# Nanobody Substitutions Against Ribonuclease P Protein

The target was the ribonuclease P protein component from Actinomycetes.

Target sequence: MLPSPQRISRGSEFTRTLRSGVRVNGSAVICYVADPCASTSPIGAEPVITYGGPRFGLIVSKSVGDAVCRHRVARRLRAAAAAVSDDCESQWSVVIRALPSAASTPTSELERQLRRAVGRARSRWSPTGMV

Starting nanobody, numbered sequentially along its chain: EVQLVESGGGVVQPGGSLRLSCAASGFTLGSELMYWYRQAAGIERELIASIYSDGSTTYADSVKGRFTISRDNSENTMYLQMNSLRAEDTGLYYCVKLQIGPGGSGRAYEVWGQGTLVTVSS

The predicted pose of the binder on its target:
Amino acid sequence: MLPSPQRISRGSEFTRTLRSGVRVNGSAVICYVADPCASTSPIGAEPVITYGGPRFGLIVSKSVGDAVCRHRVARRLRAAAAAVSDDCESQWSVVIRALPSAASTPTSELERQLRRAVGRARSRWSPTGMV
Amino acid sequence: EVQLVESGGGVVQPGGSLRLSCAASGFTLGSELMYWYRQAAGIERELIASIYSDGSTTYADSVKGRFTISRDNSENTMYLQMNSLRAEDTGLYYCVKLQIGPGGSGRAYEVWGQGTLVTVSS
């Protein structure tokens, strides 16, 4: 579903996203969306160059269910993330924490909750041209 | 093997204070993202405090100003100092570690302790 460049590969990126990202609570997921470029110094800062689109990380813990359940939830969350990735800026990092109810939540509803989180993040991190 | 053992729970009057401990083994606590969660009866678990590897902290609005997360790296132990306790603070308190999956997987997991009970009763 998500190719390797669109997966968070380093623990520090997970941690930074959880610390400084916009947190959006849903009934099935909690989403954290970070834009590392939005808070950088405007003068003298190196540009953040990313490839392959936004990066996603998943937290699917034993509270969600057994291993089969967790694999299914992770697969459905990756599918939902892929569906919303074109709404994200390519530099964004997104961490999705599954709540226990994610196991019984349709993929279309997971997608809707992710789109809501992306919308909240866009308002917070205003794209280029913001005064 | 990663293990988290909470202690320090008990019965306390409203307005009182309590200090919870989380003894960690199988990893170096100070290099990890650690949390405190709580769960009241019939309510979903609530993330209340986090401490990051660089020592920075975040808090839920429900506990901000009253609770303090800290750690002692020489003891490999995390703490939650709870002041000005209220009846709504009653619940099981869990120590949690974020476990990062293999590099490139895009996955992480939370490792949970068994919890320690805090009862705030008048």

All structures, and all gains, losses and ties in binding, were computed rather than measured.

## 1. L98W and E110Q

Predicted binding under L98W and E110Q was greatly impaired. Binder Leu98 and Glu110, both in the CDR3 loop, had rested against target Ile59, and Glu110 had also formed a backbone hydrogen bond with target Ser61 and a salt bridge with target Arg97. The variant had no reliable pose. Added bulk, lost charge or both may have been responsible.

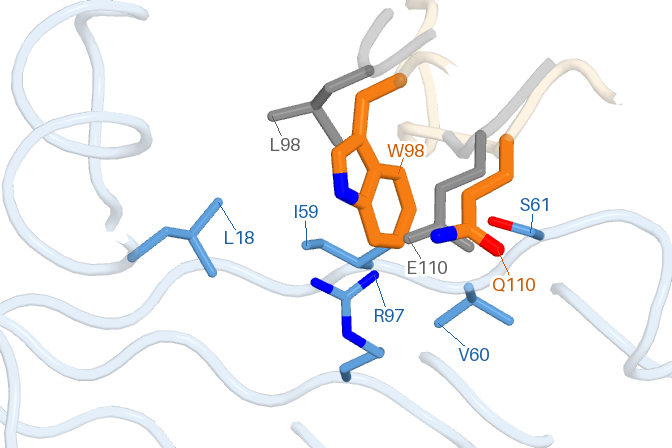
L98W and E110Q laid onto the earlier pose, with old side chains gray, new ones orange, and target residues including Ile59, Ser61 and Arg97 blue. Only one of the repeated predictions is pictured each time, with dashes for its possible hydrogen bonds; some don't hold up in repeat predictions, and the text doesn't count them.

## 2. R107M and E110D

With R107M and E110D, the modelled complex seemed more tightly bound, and both were kept. Binder Arg107 had touched target Ala74 while sitting near the like charge of target Arg78. Methionine removed that charge and reached target Leu58 and Val60 as well as Ala74, plausibly a better match for this nonpolar patch. Binder Asp110 lost contact with target Ile59, but kept the Arg97 salt bridge and added a hydrogen bond to Ser61. Either substitution could have supplied the gain.

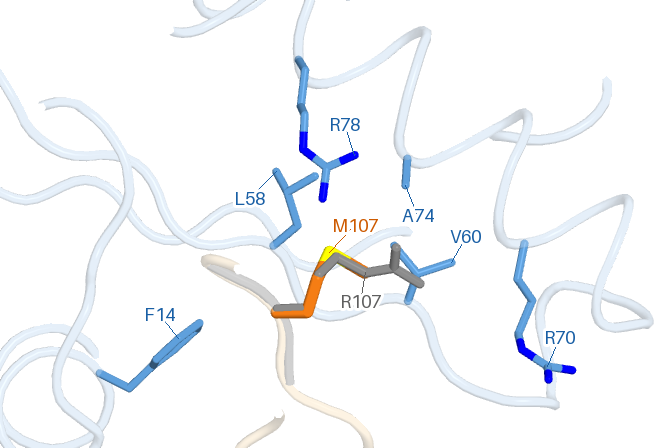
R107M beside target Leu58, Val60, Ala74 and Arg78.

## 3. Y52F and M107R

After Y52F and M107R, computed binding deteriorated sharply versus the best design so far. Binder Tyr52, in CDR2, had lain against target Arg19, and binder Met107 against the nonpolar patch. No dependable pose emerged. Renewed repulsion from target Arg78 may have contributed, although the starting design had accommodated that same arginine.

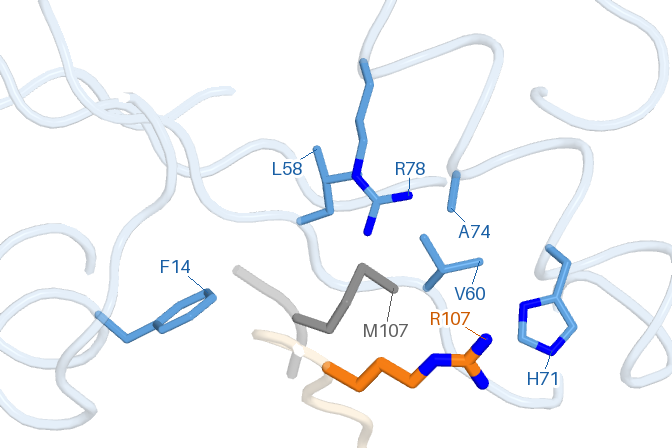
M107R laid onto the earlier pose, near target Leu58, Val60, Ala74 and Arg78.

## 4. I100L and S105G

I100L and S105G brought a predicted loss of affinity. Binder Leu100 met target Gly11 and Phe14, as isoleucine had, and binder position 105 still only grazed target Arg7 and Arg78. These contacts did not explain the decline.

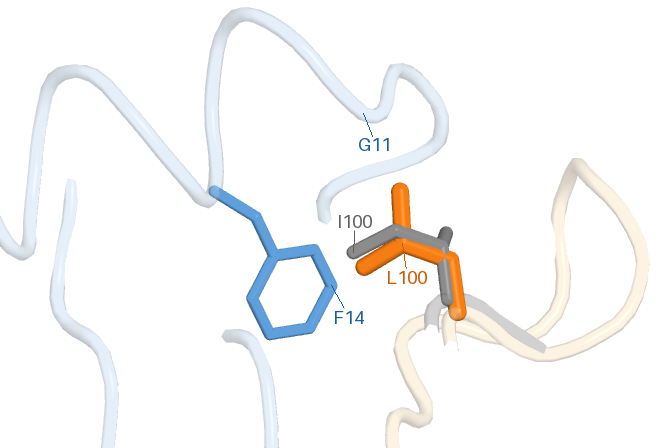
I100L beside target Gly11 and Phe14.

## 5. M107T and A108F

The binder with M107T and A108F was predicted to underperform the best design so far by a wide margin, and could not be placed with confidence. Binder Ala108 had touched target Phe14 while pairing its backbone with those of target Leu58 and Val60. Such close pairing probably left little room for a ring, while threonine may have covered less of the patch under binder Met107.

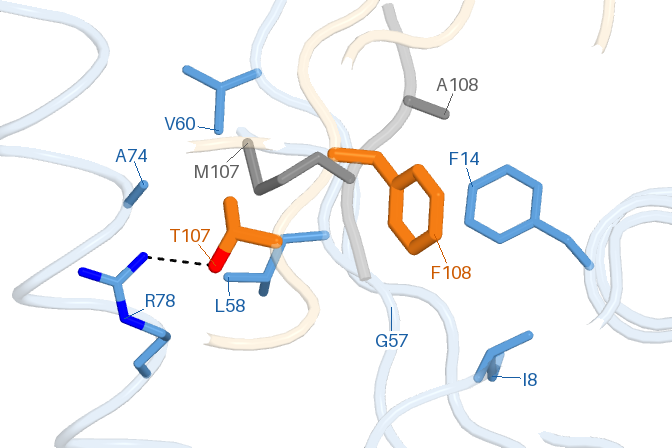
A108F and M107T near target Phe14, Leu58, Val60 and Ala74.

## 6. I100W and Y109F

Once I100W and Y109F were made, the modelled interaction was severely undermined, leaving no trustworthy pose. Binder Ile100 had sat against the target helix at Gly11 and Phe14, whereas binder Tyr109 had only brushed target Ile59, Val60 and Ser61. Crowding by tryptophan seemed the likelier cause, though it was not tested alone.

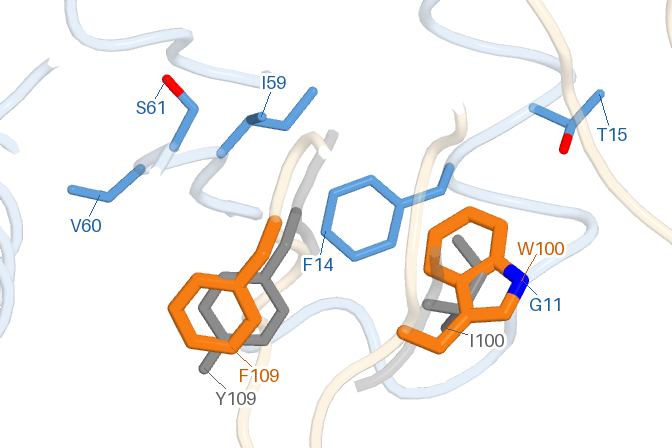
I100W and Y109F near target Gly11, Phe14, Val60 and Ser61.

## 7. S105Q, A108I and Y109L

Expected binding under S105Q, A108I and Y109L was much poorer, and the pose was uncertain. Binder Ser105 and Tyr109 had made only glancing contacts. Binder Ala108 had been closely engaged, so a branched side chain there may have disrupted its backbone pairing with target Leu58 and Val60.

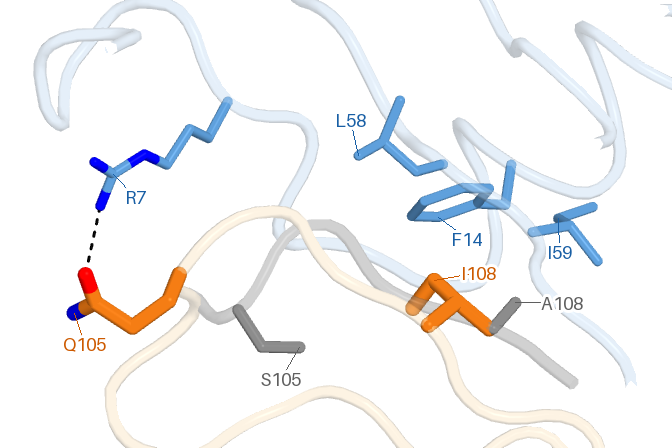
A108I and S105Q near target Arg7, Phe14 and Leu58.

## 8. G104D, G106I and D110I

With G104D, G106I and D110I, the computed complex seemed far more loosely bound and had no convincing arrangement. Binder Gly104 had scarcely met the target, but Gly106 had made backbone hydrogen bonds with target Ile8 and Leu58, a close approach that isoleucine might obstruct. Binder Ile110 also lacked the charge to pair with target Arg97.

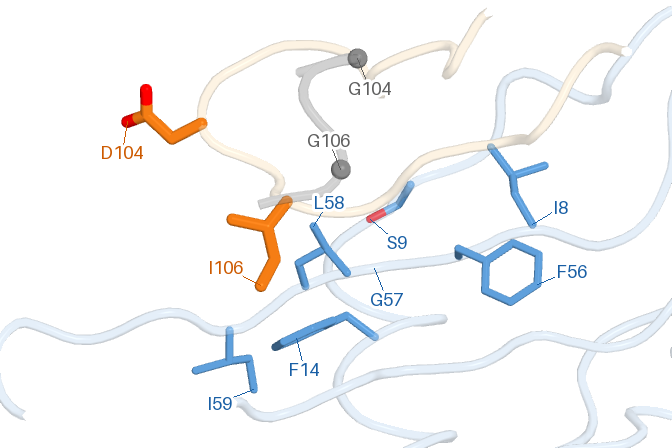
G106I and G104D near target Ile8, Ser9 and Leu58.

## 9. G103Q and S105Q

After G103Q and S105Q, predicted binding held roughly steady, and neither was kept. Binder position 103 still only skimmed target Ser9. Binder Gln105 gained a backbone hydrogen bond to target Arg78, with no evident net benefit.

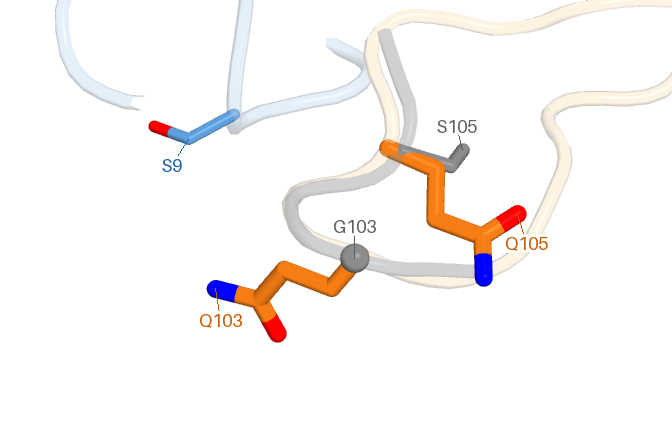
S105Q and G103Q with target Ser9.

## 10. Y52L and G103K

Y52L and G103K brought a predicted affinity gain and were carried forward. The pose shifted, and binder Leu52 lay against target Ser12 and Thr15, whereas tyrosine had met Arg19. Binder Lys103 found no lasting partner. In CDR1, binder Leu33 gained contact with target Gly11, and binder Tyr35 both touched and hydrogen-bonded to target Thr15.

The move cost the salt bridge from binder Asp54 to target Arg19, along with backbone hydrogen bonds from binder Gly106 to target Ile8 and binder Asp110 to target Ser61. A closer fit along the helix may have outweighed these losses, but neither substitution could be credited alone.

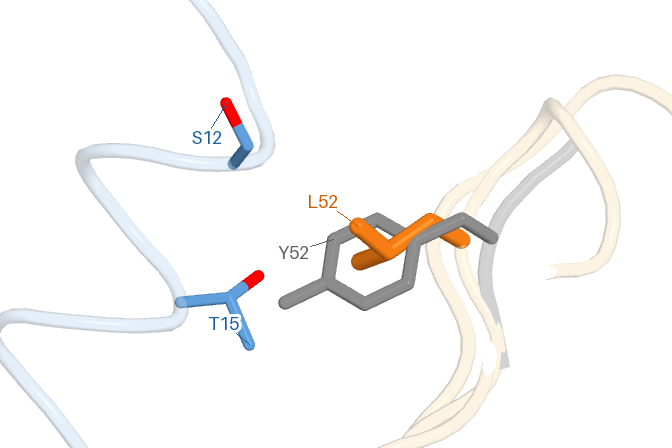
Y52L beside target Ser12 and Thr15, with the old binder laid onto the new pose.

## 11. L33F and G104I

The binder with L33F and G104I fell far short of the best design so far in predicted binding. Binder Leu33 had fitted against target Gly11, and binder Gly104 had made a backbone hydrogen bond to target Arg7. No reliable pose remained. The ring may have crowded the helix, or isoleucine may have disfavored a loop shape open to glycine.

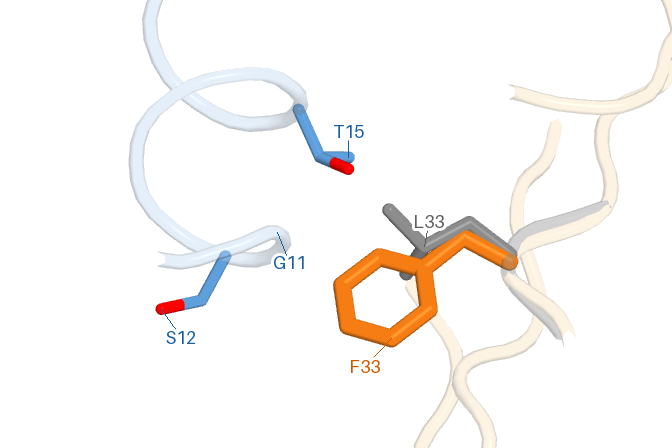
L33F laid onto the earlier pose, near target Gly11, Ser12 and Thr15.

## 12. G104A and A108V

Once G104A and A108V were made, the computed interaction was greatly weakened and the binder's placement became doubtful. Both added modest bulk where the binder's backbone had bonded to the target: Gly104 to target Arg7, and Ala108 to target Leu58 and Val60. This suggested little tolerance for enlargement at one or both positions.

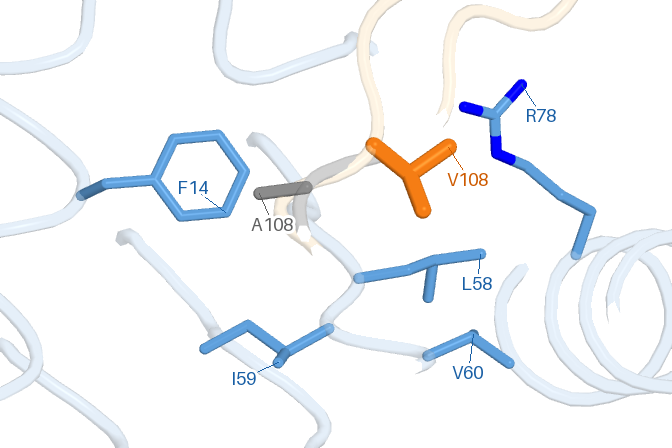
A108V near target Phe14, Leu58 and Val60.

## 13. L52F, M107F and D110N

Modelled binding under L52F, M107F and D110N was heavily impaired. The pose shifted, placing binder Phe52 against target Leu18 and Arg19. Binder Leu33 and Tyr35 left target Gly11 and Thr15 for Leu18 and Arg97, respectively, and binder Asp54 regained its salt bridge.

Binder Phe107 touched only target Val60, where methionine had also reached Ala74 and Arg78. Binder Asn110 hydrogen-bonded to target Ser61 but lost the Ile59 contact and the Arg97 salt bridge. The new contacts apparently failed to repay these losses.

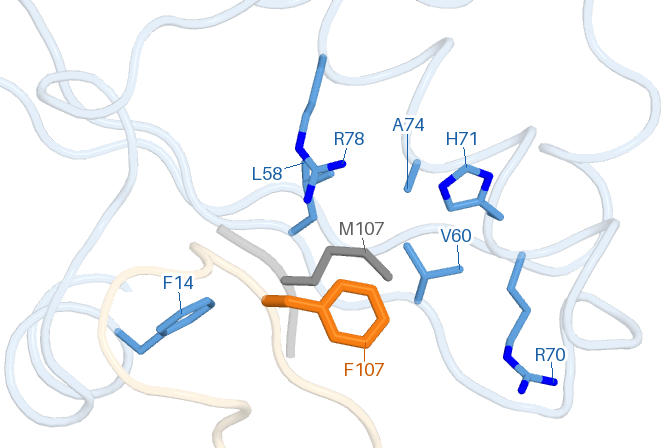
M107F near target Val60, Ala74 and Arg78.

## 14. L52N, Q99E and Y109L

With L52N, Q99E and Y109L, the predicted complex seemed more tightly bound, and all three were kept. Binder Leu109 settled against target Ser61, Lys62 and Arg70, whereas tyrosine had only grazed Val60, Arg70 and His71. Lysine and arginine have hydrocarbon stems that can suit leucine.

Binder Asn52 retained just a faint contact with target Ser12, and binder position 99 still had no stable partner. The new packing was thus a plausible, though unisolated, source of the gain. Tolerance of Leu109 here and Gln105 in design 9 also pointed toward A108I as the difficulty in design 7.

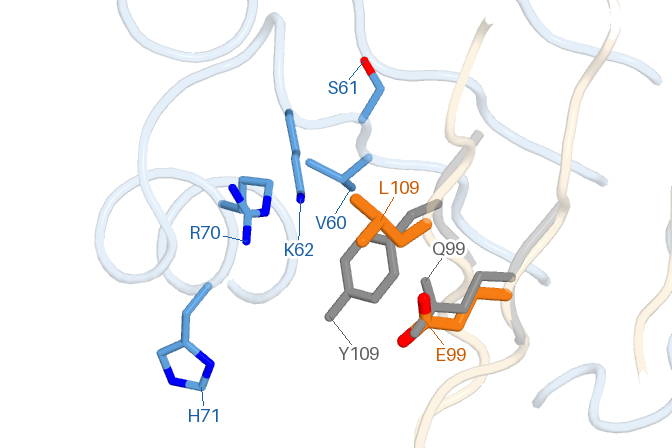
Y109L and Q99E with target Ser61, Lys62 and Arg70.

## 15. I100L and D110Y

After I100L and D110Y, computed binding deteriorated steeply, and neither was kept. Binder Leu100 preserved the contacts with target Gly11 and Phe14. Binder Tyr110 still touched target Ile59 but lost the Arg97 salt bridge, a likely contributor. Elsewhere, binder Lys64 approached the like charge of target Arg19, binder Arg45 lost its backbone hydrogen bond to target Arg23, and binder Leu109 left target Lys62. Added packing of binder Met107 against target Leu58 and Arg78 evidently did not compensate.

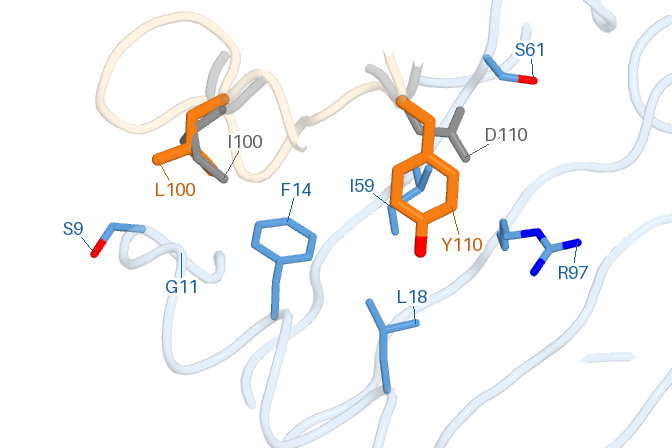
D110Y and I100L near target Gly11, Phe14, Ile59 and Arg97.

## What the predictions favored

Design 14 was the best overall, with predicted binding far better than at the start. It carried Y52N, Q99E, G103K, R107M, Y109L and E110D.

Final sequence: EVQLVESGGGVVQPGGSLRLSCAASGFTLGSELMYWYRQAAGIERELIASINSDGSTTYADSVKGRFTISRDNSENTMYLQMNSLRAEDTGLYYCVKLEIGPKGSGMALDVWGQGTLVTVSS

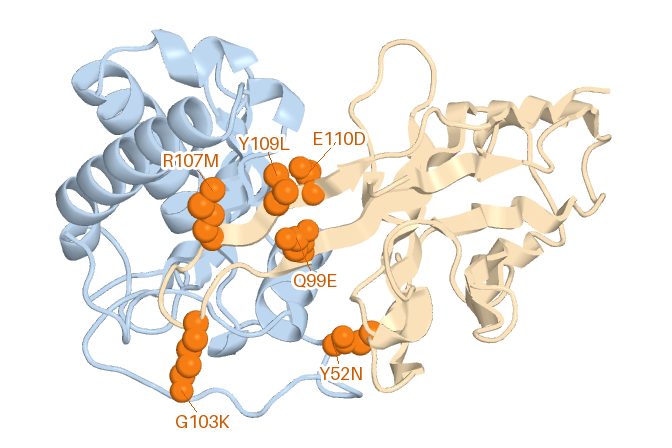
The final complex, with the target pale blue, the binder pale orange, and side chains that differ from the start as orange spheres.

The predictions favored a CDR3 that paired its backbone with the target strand at Leu58 and Val60 through small residues, binder Gly106 and Ala108. Around this pairing they favored medium-sized nonpolar binder side chains: Leu98 on target Phe14 and Ile59, Ile100 on target Gly11 and Phe14, Met107 on target Val60 and Ala74, and Leu109 on target Ser61, Lys62 and Arg70. An acidic residue at binder position 110 answered target Arg97.

Binder Leu33, Tyr35 and Leu47 covered the target helix from Gly11 to Arg19. Binder Tyr37 hydrogen-bonded to target Arg97, and binder Glu44 and Arg45 engaged target Arg23.

The predictions disfavored designs that enlarged binder Gly104, Gly106 or Ala108, removed the charge at 110, replaced Ile100 or Met107, or introduced an aromatic residue at 33 or 98 or phenylalanine at 52. Because substitutions always came in groups, each of these preferences remained an inference.